Designing a nanobody against the SRCR domain of mouse SSC5D

An arginine stands out at this site on the SRCR domain of mouse SSC5D, a soluble scavenger receptor cysteine-rich protein. Its long, charged side chain follows a loop stretch of alanines, glycines and a proline, while other loops supply acidic residues.

The target sequence is: LRLVSGPHGCAGRLEVWHGGRWGTVCDDGWDLRDAAVACRELGCGGALAAPGGARFGPGEGPVWMDDVGCGGGEEALRDCPRSPWGRSNCDHTEDAGLVCT

The binder, a nanobody, starts as: QVQLVESGGGLVQPGGSLRLSCVASGFTSEYDRFYIMGWFRQAPGKEREGLSRISGYDGEYTSYSDSVKGRFTISRDNAKNTVYLQMNSLKPEDTAVYYCARLKNSKIRPRNADYWGQGTQVTVSS

Predicted complex (target, then binder):
């Protein structure tokens, strides 16, 4: 995971390394439970916000994750329920972001 | 308390124009600027229908349903906490109660709204 185009290293557009490239996460179903898993995986503590709508600007490349449905206790975002990798009806104006503590 | 208040509805002839406003108040969190805003409508006997959304730091990302694309324009004034819907070329089938909403994500679905306004009536008839 990485955060891009944010005000600091624990806020920004969420990007996922999969299949040898960076991609984005669609904001459909993206919530604080999902954000909590991602923040913890990044070593950024808890989640303060899970912004969508490309709040931190649109990314590029594939939309790797969509319909992410974390319970909140997962150790990594990749362990959460989701649509198949790269299967999404989203564009980059729908990219998810992350604000951690 | 978060409140959304719509205004600008009324009676208009076919082909006419209206501009709706949605004033947001009661936001006290520093994260309130992260929310996405949208417009919906509900005609009598119909389900509530998504029309448009606006997002991005300066309101630069918009989306429209096919039924209103090219006729309706969403915009935002962040200094006034106000979202607008400019409605042109109005048709009788546009008759409905129009609602603004705060959305949790970019999909314009009623279940994605966490706050609703009370609505403003738009009636298009000769």
């Amino acid at each position: 995971l990485r955060l891009v185009s944010g005000p600091h290293g624990c806020a920004g557009r969420l990007e996922v390394w999969h299949g040898g490239r960076w991609g984005t996460v669609c904001d459909d179903g993206w919530d604080l439970r999902d954000a909590a898993v991602a923040c913890r995986e990044l070593g950024c503590g808890g989640a303060l916000a899970a912004p969508g709508g490309a709040r931190f600007g649109p990314g590029e490349g594939p939309v790797w994750m969509d319909d992410v449905g974390c319970g909140g206790g997962e150790e990594a975002l990749r362990d959460c329920p989701r649509s198949p990798w790269g299967r999404s009806n989203c564009d980059h104006t729908e990219d998810a972001g992350l604000v951690c503590t | 308390q978060v409140q959304l208040v719509e205004s600008g509805g009324g009676l208009v002839q076919p082909g006419g124009s209206l501009r709706l406003s949605c004033v947001a108040s009661g936001f006290t969190s520093e994260y309130d600027r992260f929310y996405i805003m949208g417009w919906f409508r509900q005609a009598p006997g119909k389900e509530r229908e998504g029309l448009s959304r606006i997002s991005g730091y300066d309101g630069e990302y918009t989306s429209y349903s096919d039924s209103v694309k090219g006729r309706f324009t969403i915009s935002r004034d962040n200094a006034k906490n106000t979202v607008y819907l400019q409605m042109n070329s109005l048709k009788p089938e546009d008759t409905a109660v129009y609602y603004c909403a705060r959305l949790k994500n970019s999909k314009i679905r009623p279940r994605n709204a966490d706050y609703w306004g009370q609505g403003t009536q738009v009636t298009v008839s000769s």

Numbering runs sequentially along each chain, which makes that arginine the target's Arg55. All structures and effects on binding here are computed, not measured. Each variant is built on and compared with the incumbent, the best design so far, and its changes carry forward only if it takes that place.

The change p.Phe34Tyr, in the binder's CDR1 loop, leaves computed binding about level. Either ring rests against the target's Arg55, so the added hydroxyl seems to offer little in this setting.

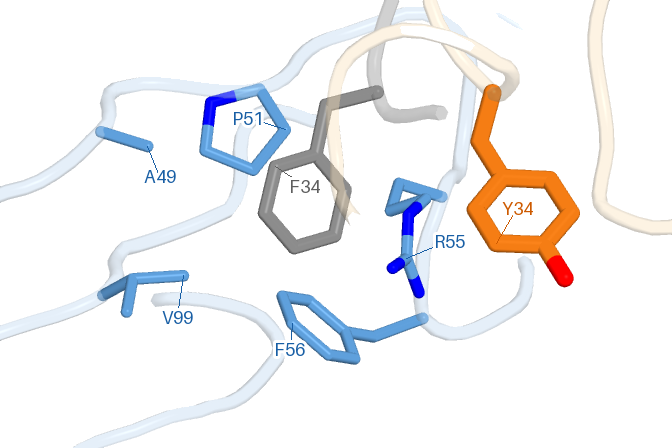
The p.Phe34Tyr change near target Pro51, Arg55, Phe56 and Val99, with the old side chain gray, the new one orange and target residues blue. In every panel, a dashed line is a polar contact in that particular model; some don't hold up in repeat predictions, and the text doesn't count them.

In CDR2, p.Tyr57Glu is expected to leave affinity much the same. Tyrosine lies against target Arg55, whereas glutamate forms a salt bridge with it. Arginine can partner both rings and acids, and the trade appears even.

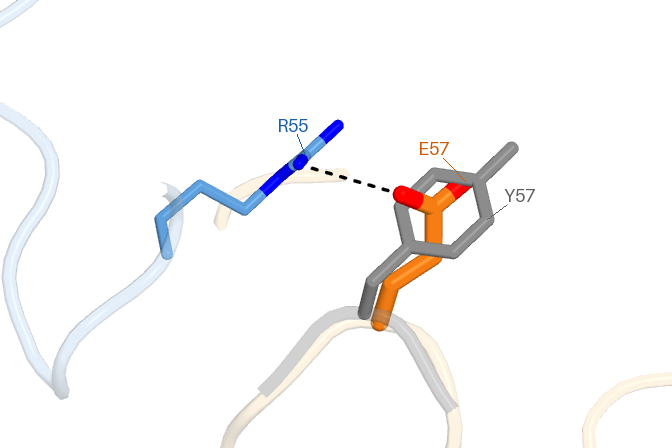
The p.Tyr57Glu change beside target Arg55.

Also in CDR2, p.Arg53Phe is predicted to destabilize the complex greatly. The binder's arginine hydrogen-bonds to target Thr93, which phenylalanine cannot do. That loss is a plausible cause, though the variant cannot be placed reliably on the target.

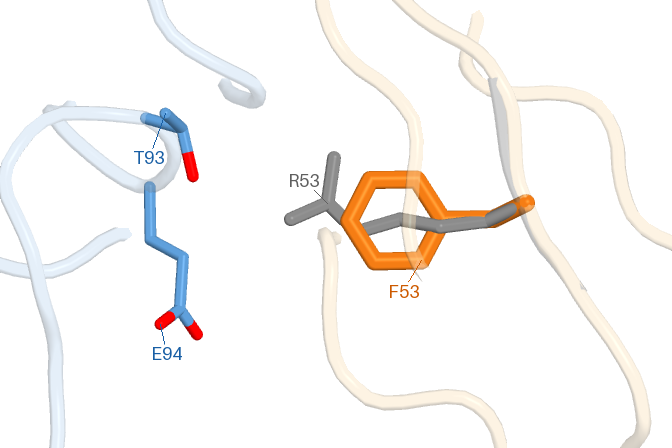
The p.Arg53Phe variant laid onto the earlier pose, with target Thr93 and Glu94.

With p.Arg33Gly in CDR1, computed binding hardly moves. The binder's arginine sits close to the like charge of target Arg55, and glycine makes no lasting contact. Any repulsion there apparently costs little.

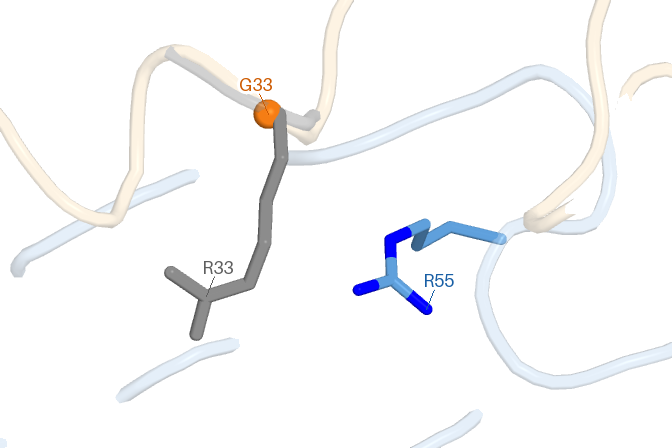
The p.Arg33Gly change near target Arg55.

The CDR3 change p.Lys107Arg gives a comparable predicted binder. Lysine leans on target Asp28 and forms a salt bridge with Glu94. Arginine bridges to both acids and hydrogen-bonds to target Asn89, a reminder that extra polar contacts need not improve a design.

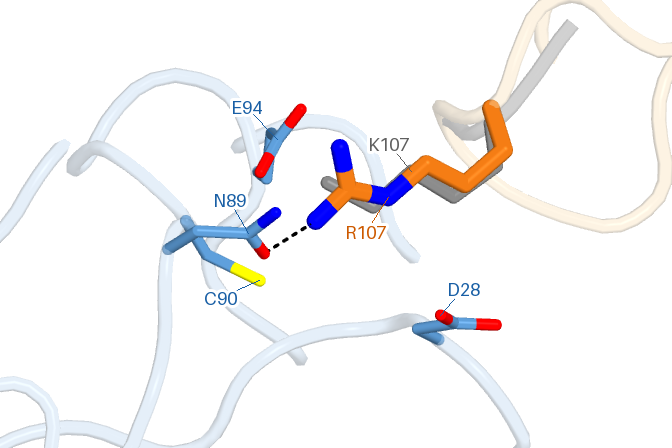
The p.Lys107Arg change among target Asp28, Asn89 and Glu94.

Back in CDR1, p.Phe34Leu has no clear effect on predicted affinity. Leucine gives up the ring's contact with target Arg55, and binder Lys107 comes away from target Asp28. Neither contact seems to contribute much.

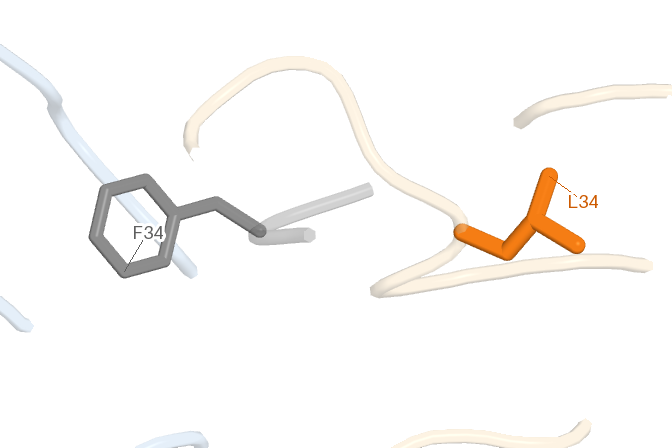
The p.Phe34Leu change, with the old binder laid onto the new pose and no target residue close enough to draw.

In CDR3, p.Asn105Gly is predicted to stabilize the complex, and this variant becomes the incumbent. Asparagine presses against target Asp27 and Asp28, while glycine only grazes Asp27. Binder Lys107 also shifts its packing from target Asp28 to Glu94. Removing the side chain may let the loop settle more comfortably against the acidic patch.

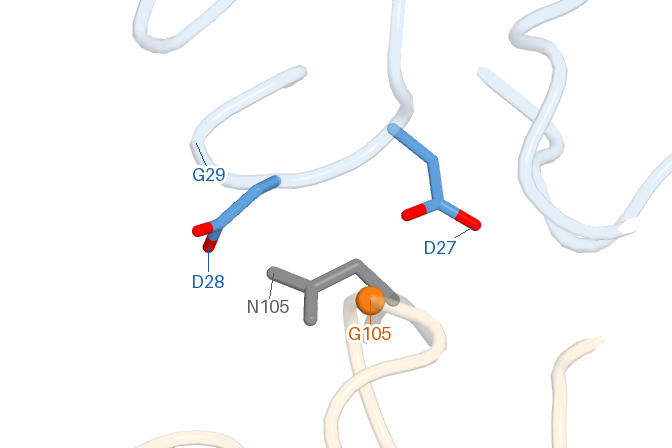
The p.Asn105Gly change beside target Asp27, Asp28 and Gly29.

When p.Lys107Arg is repeated on this background, computed binding goes down. Lysine now lies against target Asn89 and Glu94 and hydrogen-bonds to the Asn89 backbone. Arginine retains the Glu94 salt bridge and bonds to Asn89, but loses the backbone bond and packs against Asp28 instead. The once neutral swap probably costs something now because lysine has found a better fit.

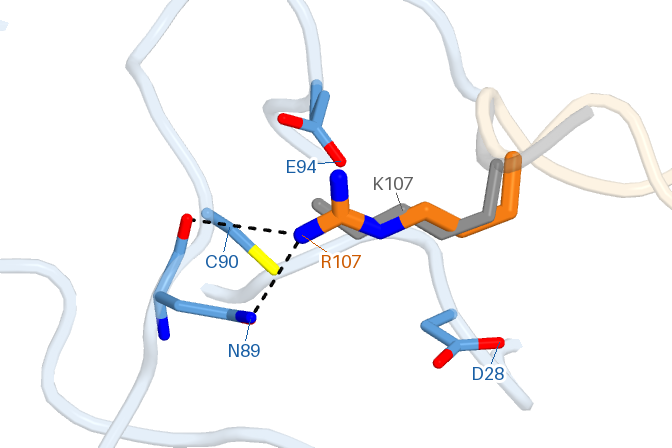
The p.Lys107Arg change with target Asp28, Asn89, Cys90 and Glu94.

The CDR3 pair p.Ser106Asn+p.Arg109Leu makes a far poorer predicted binder, with no dependable binding geometry. In the incumbent, Ser106 hydrogen-bonds to target Asp27 through both backbone and side chain and touches Glu94, while Arg109 forms a salt bridge with target Asp28. This variant alone cannot apportion the blame.

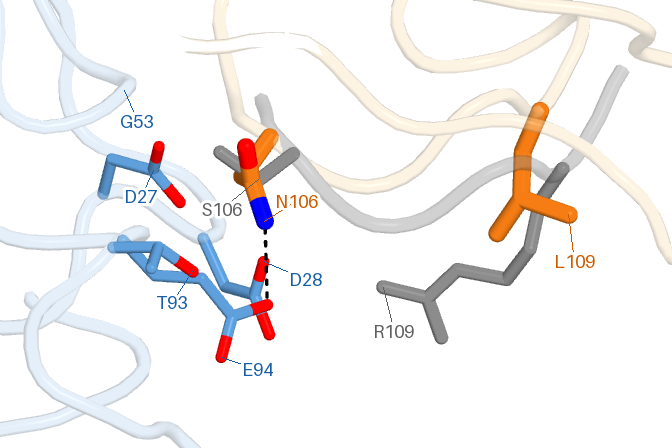
The p.Ser106Asn+p.Arg109Leu changes near target Asp27, Asp28 and Glu94.

In CDR2, p.Tyr61Asp is expected to reduce affinity sharply. The tyrosine ring spans target Ala54, Pro58 and Thr93, and with aspartate the binder's placement becomes uncertain. A short, charged side chain is presumably a poor cover for this largely nonpolar surface.

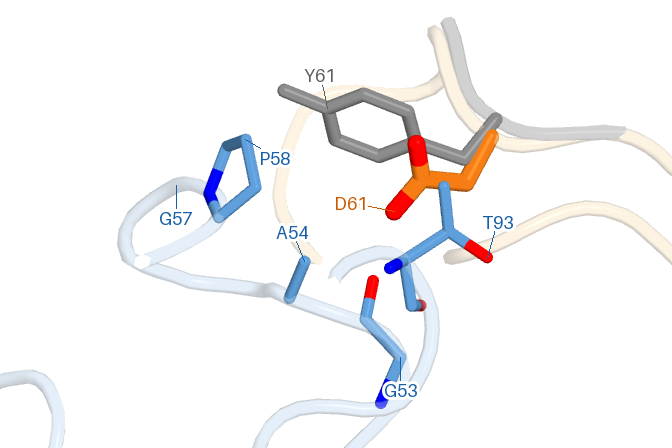
The p.Tyr61Asp variant laid onto the earlier pose, with target Ala54, Pro58 and Thr93.

Taken alone, p.Ser106Asn sends computed binding far down, again without a trustworthy model of the complex. This change is thus damaging even with binder Arg109 intact. Serine's small hydroxyl reaches target Asp27, and the bulkier amide probably cannot fit the same space.

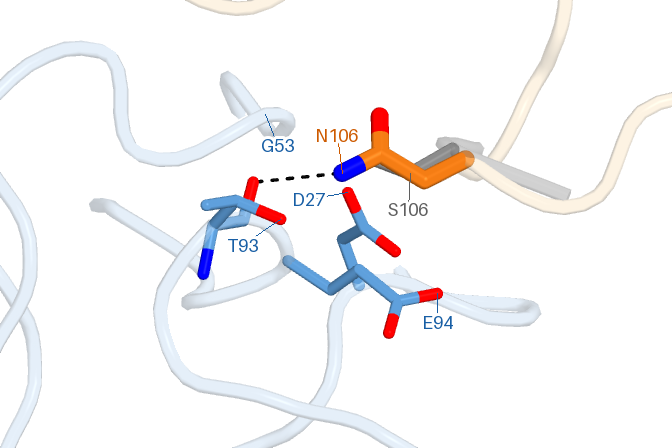
The p.Ser106Asn change among target Asp27, Gly53, Thr93 and Glu94.

The CDR1 change p.Ile36Asn is predicted to destabilize the complex severely. Isoleucine sits against target Gly52 and Gly53, while the asparagine variant finds no convincing position. Glycines leave their backbone open to close packing, and an amide buried there may lose water without gaining suitable partners.

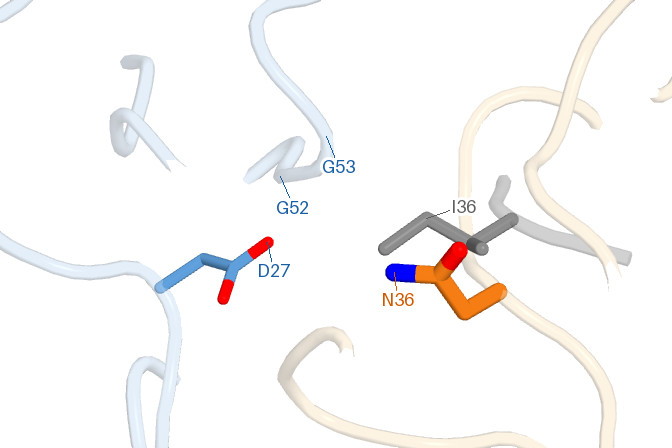
The p.Ile36Asn change near target Asp27, Gly52 and Gly53.

A much poorer predicted binder results from p.Lys107His in CDR3. Lysine reaches both the backbone of target Asn89 and the charge of Glu94. Histidine, shorter and mostly uncharged, is unlikely to do both, although the model is too uncertain to show its contacts.

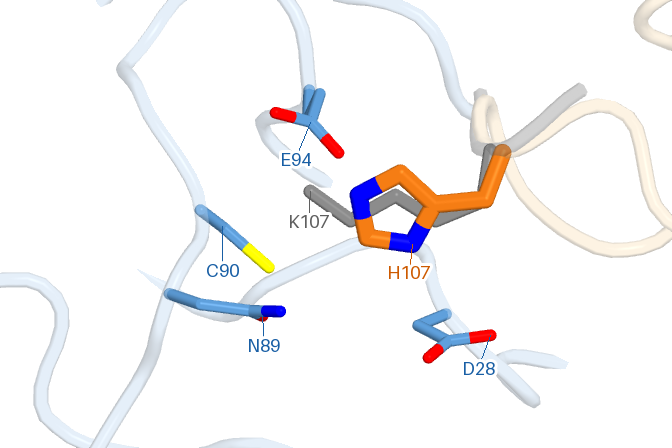
The p.Lys107His change among target Asp28, Asn89 and Glu94.

The CDR1 pair p.Phe34Tyr+p.Ile36Val is expected to enhance affinity greatly, and both changes enter the incumbent. Phe34 has no steady contact by this stage, whereas Tyr34 nestles against target Pro51, Arg55, Phe56 and Val99. Val36 only brushes the glycines that isoleucine covered. Binder Tyr35 gains packing and a hydrogen bond to the backbone at target Ala50. Less favorably, binder Lys107 loses its packing against Glu94, and framework Arg76 approaches the like charge of target Arg55.

The smaller valine may allow the neighboring tyrosines to seat more closely. However, Tyr34 alone is neutral on the starting background and Val36 is never tested alone, so the credit belongs to the pair.

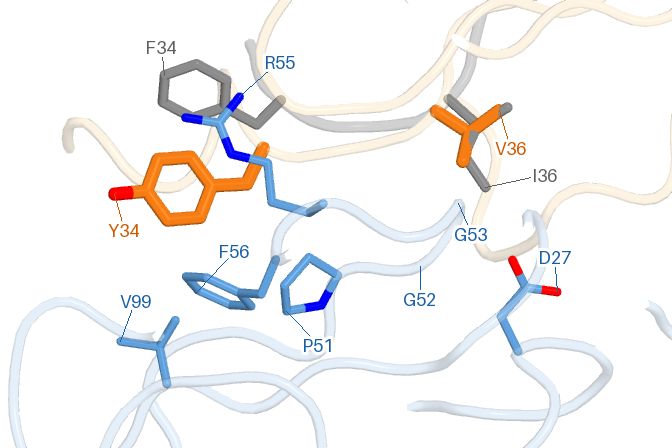
The p.Phe34Tyr+p.Ile36Val changes with target Pro51, Gly52, Gly53, Arg55, Phe56 and Val99.

With the CDR3 reversal p.Gly105Asn, computed binding drops steeply. Where glycine scarcely meets target Asp27, asparagine contacts both Asp27 and Asp28 and hydrogen-bonds to the latter. Yet binder Lys107 loses its bond to the target's Asn89 backbone, supporting the idea that this side chain disturbs the loop's fit.

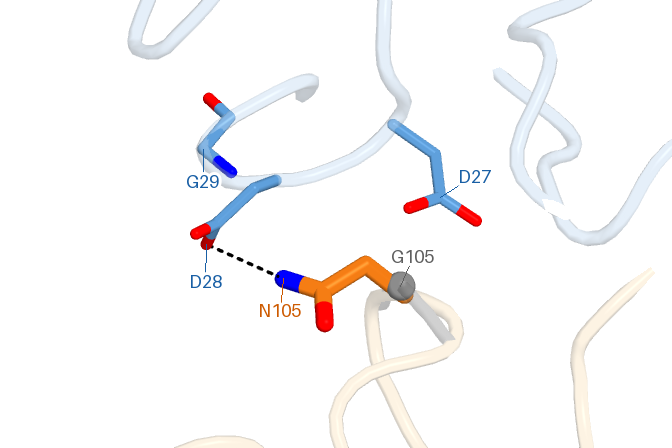
The p.Gly105Asn change beside target Asp27, Asp28 and Gly29.

Spanning CDR1 and CDR2, p.Tyr34Pro+p.Tyr57Ile is predicted to destabilize the complex markedly. Both tyrosines touch target Arg55, but neither replacement holds a contact, and the binder shifts. Its Glu30 and Tyr35 now engage Arg55, while Tyr35 leaves target Ala50 and Tyr31 leaves target Leu48. Proline may distort CDR1, but the effects of the two changes cannot be separated.

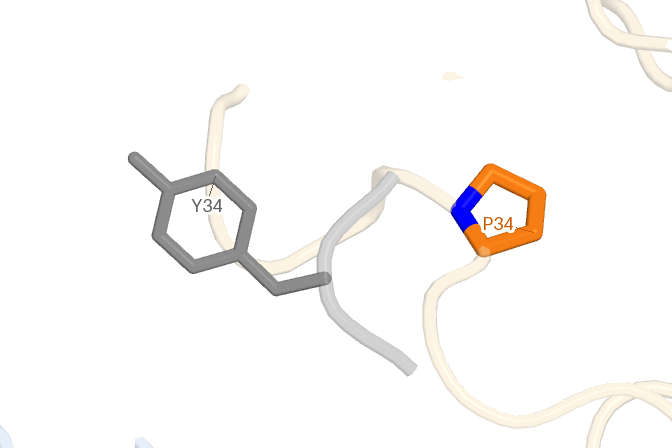
The p.Tyr34Pro change, with the old binder laid onto the new pose and no target residue near enough to draw.

In CDR2, p.Tyr61Arg yields a far poorer predicted binder. Arginine hydrogen-bonds to the backbone of target Ala54 but forfeits the ring's packing against Ala54, Pro58 and Thr93. Binder Gly56 also loses its backbone bond to target Gly53, and Ser106 its contact with target Glu94. Together with the aspartate result, this suggests that neither charge substitutes for the ring.

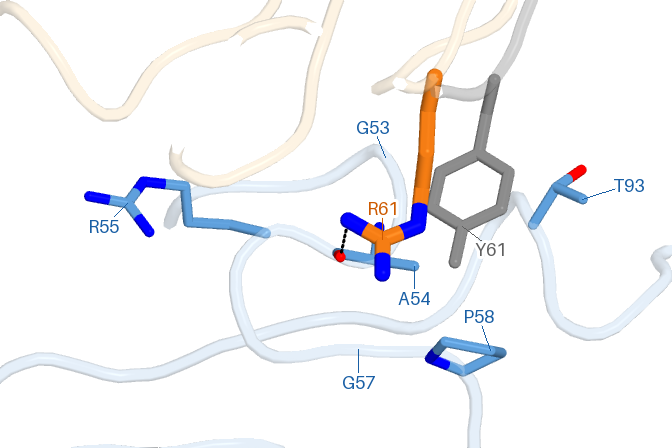
The p.Tyr61Arg change near target Ala54, Pro58 and Thr93.

Combining CDR1 and CDR2 changes, p.Tyr35Phe+p.Ser55Asp is expected to reduce affinity greatly, and no reliable arrangement emerges. The incumbent's Tyr35 and Ser55 hydrogen-bond to the backbones of target Ala50 and Gly53, respectively. Both hydroxyls disappear and a charge arrives beside the glycine, and any of these could be responsible.

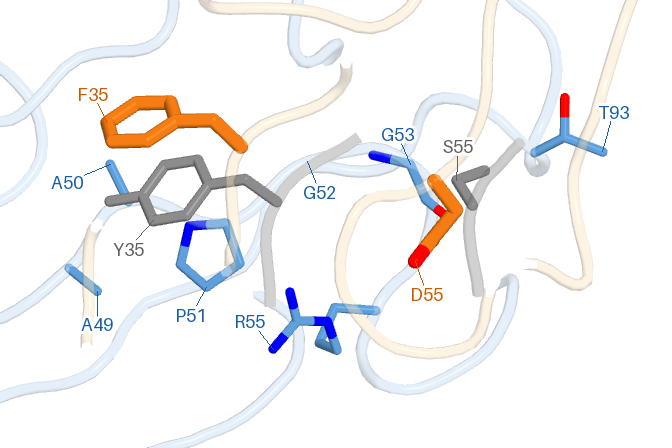
The p.Tyr35Phe+p.Ser55Asp changes along target Ala49 through Gly53.

Computed binding falls a long way with p.Tyr31Arg in CDR1. Tyrosine covers target Leu48 and Ala49 and the strand residue Val99. The arginine variant's position is unresolved, but a charged group is likely a poor match for this hydrophobic patch.

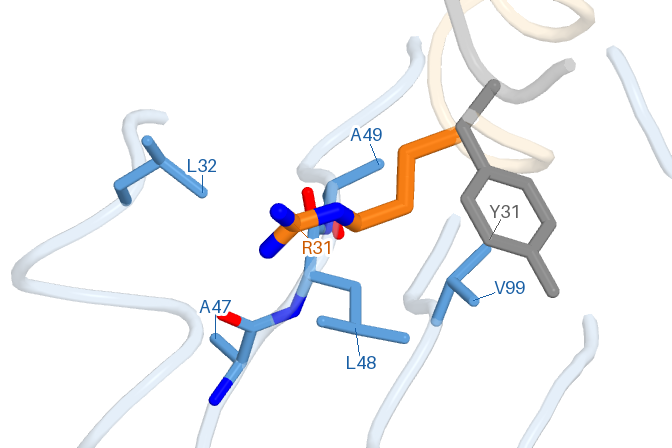
The p.Tyr31Arg variant laid onto the earlier pose, with target Leu48, Ala49 and Val99.

The best design overall carries p.Phe34Tyr+p.Ile36Val+p.Asn105Gly. It is a far better predicted binder than the start, and its interface is modelled with confidence.

Its sequence is: QVQLVESGGGLVQPGGSLRLSCVASGFTSEYDRYYVMGWFRQAPGKEREGLSRISGYDGEYTSYSDSVKGRFTISRDNAKNTVYLQMNSLKPEDTAVYYCARLKGSKIRPRNADYWGQGTQVTVSS

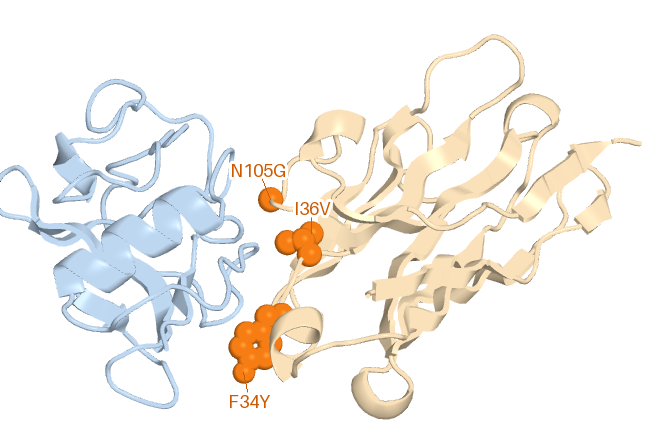
The whole final complex, with the target pale blue, the binder pale orange and side chains that differ from the start as orange spheres.

Against this target, the predictions favor tyrosines at binder positions 31, 34, 35 and 61, covering the target loop from Leu48 to Pro58 and the adjoining Val99. Opposite the target's glycines they favor a nonpolar residue at 36, best as valine paired with Tyr34, and the best design keeps the small hydroxyl of Ser55. On the polar side they favor binder Arg53 for target Thr93, Ser106 for Asp27, and Lys107 for Asn89 and Glu94, with glycine at 105 and Arg109 retained opposite Asp28.

Binder positions 33 and 57 look more tolerant, at least toward the single changes tried. The predictions argue against putting charge in place of the rings at 31 and 61, asparagine at 36, 105 or 106, and rings in place of the long basic side chains at 53 and 107. They reward a close fit of each loop more consistently than an added hydrogen bond or salt bridge.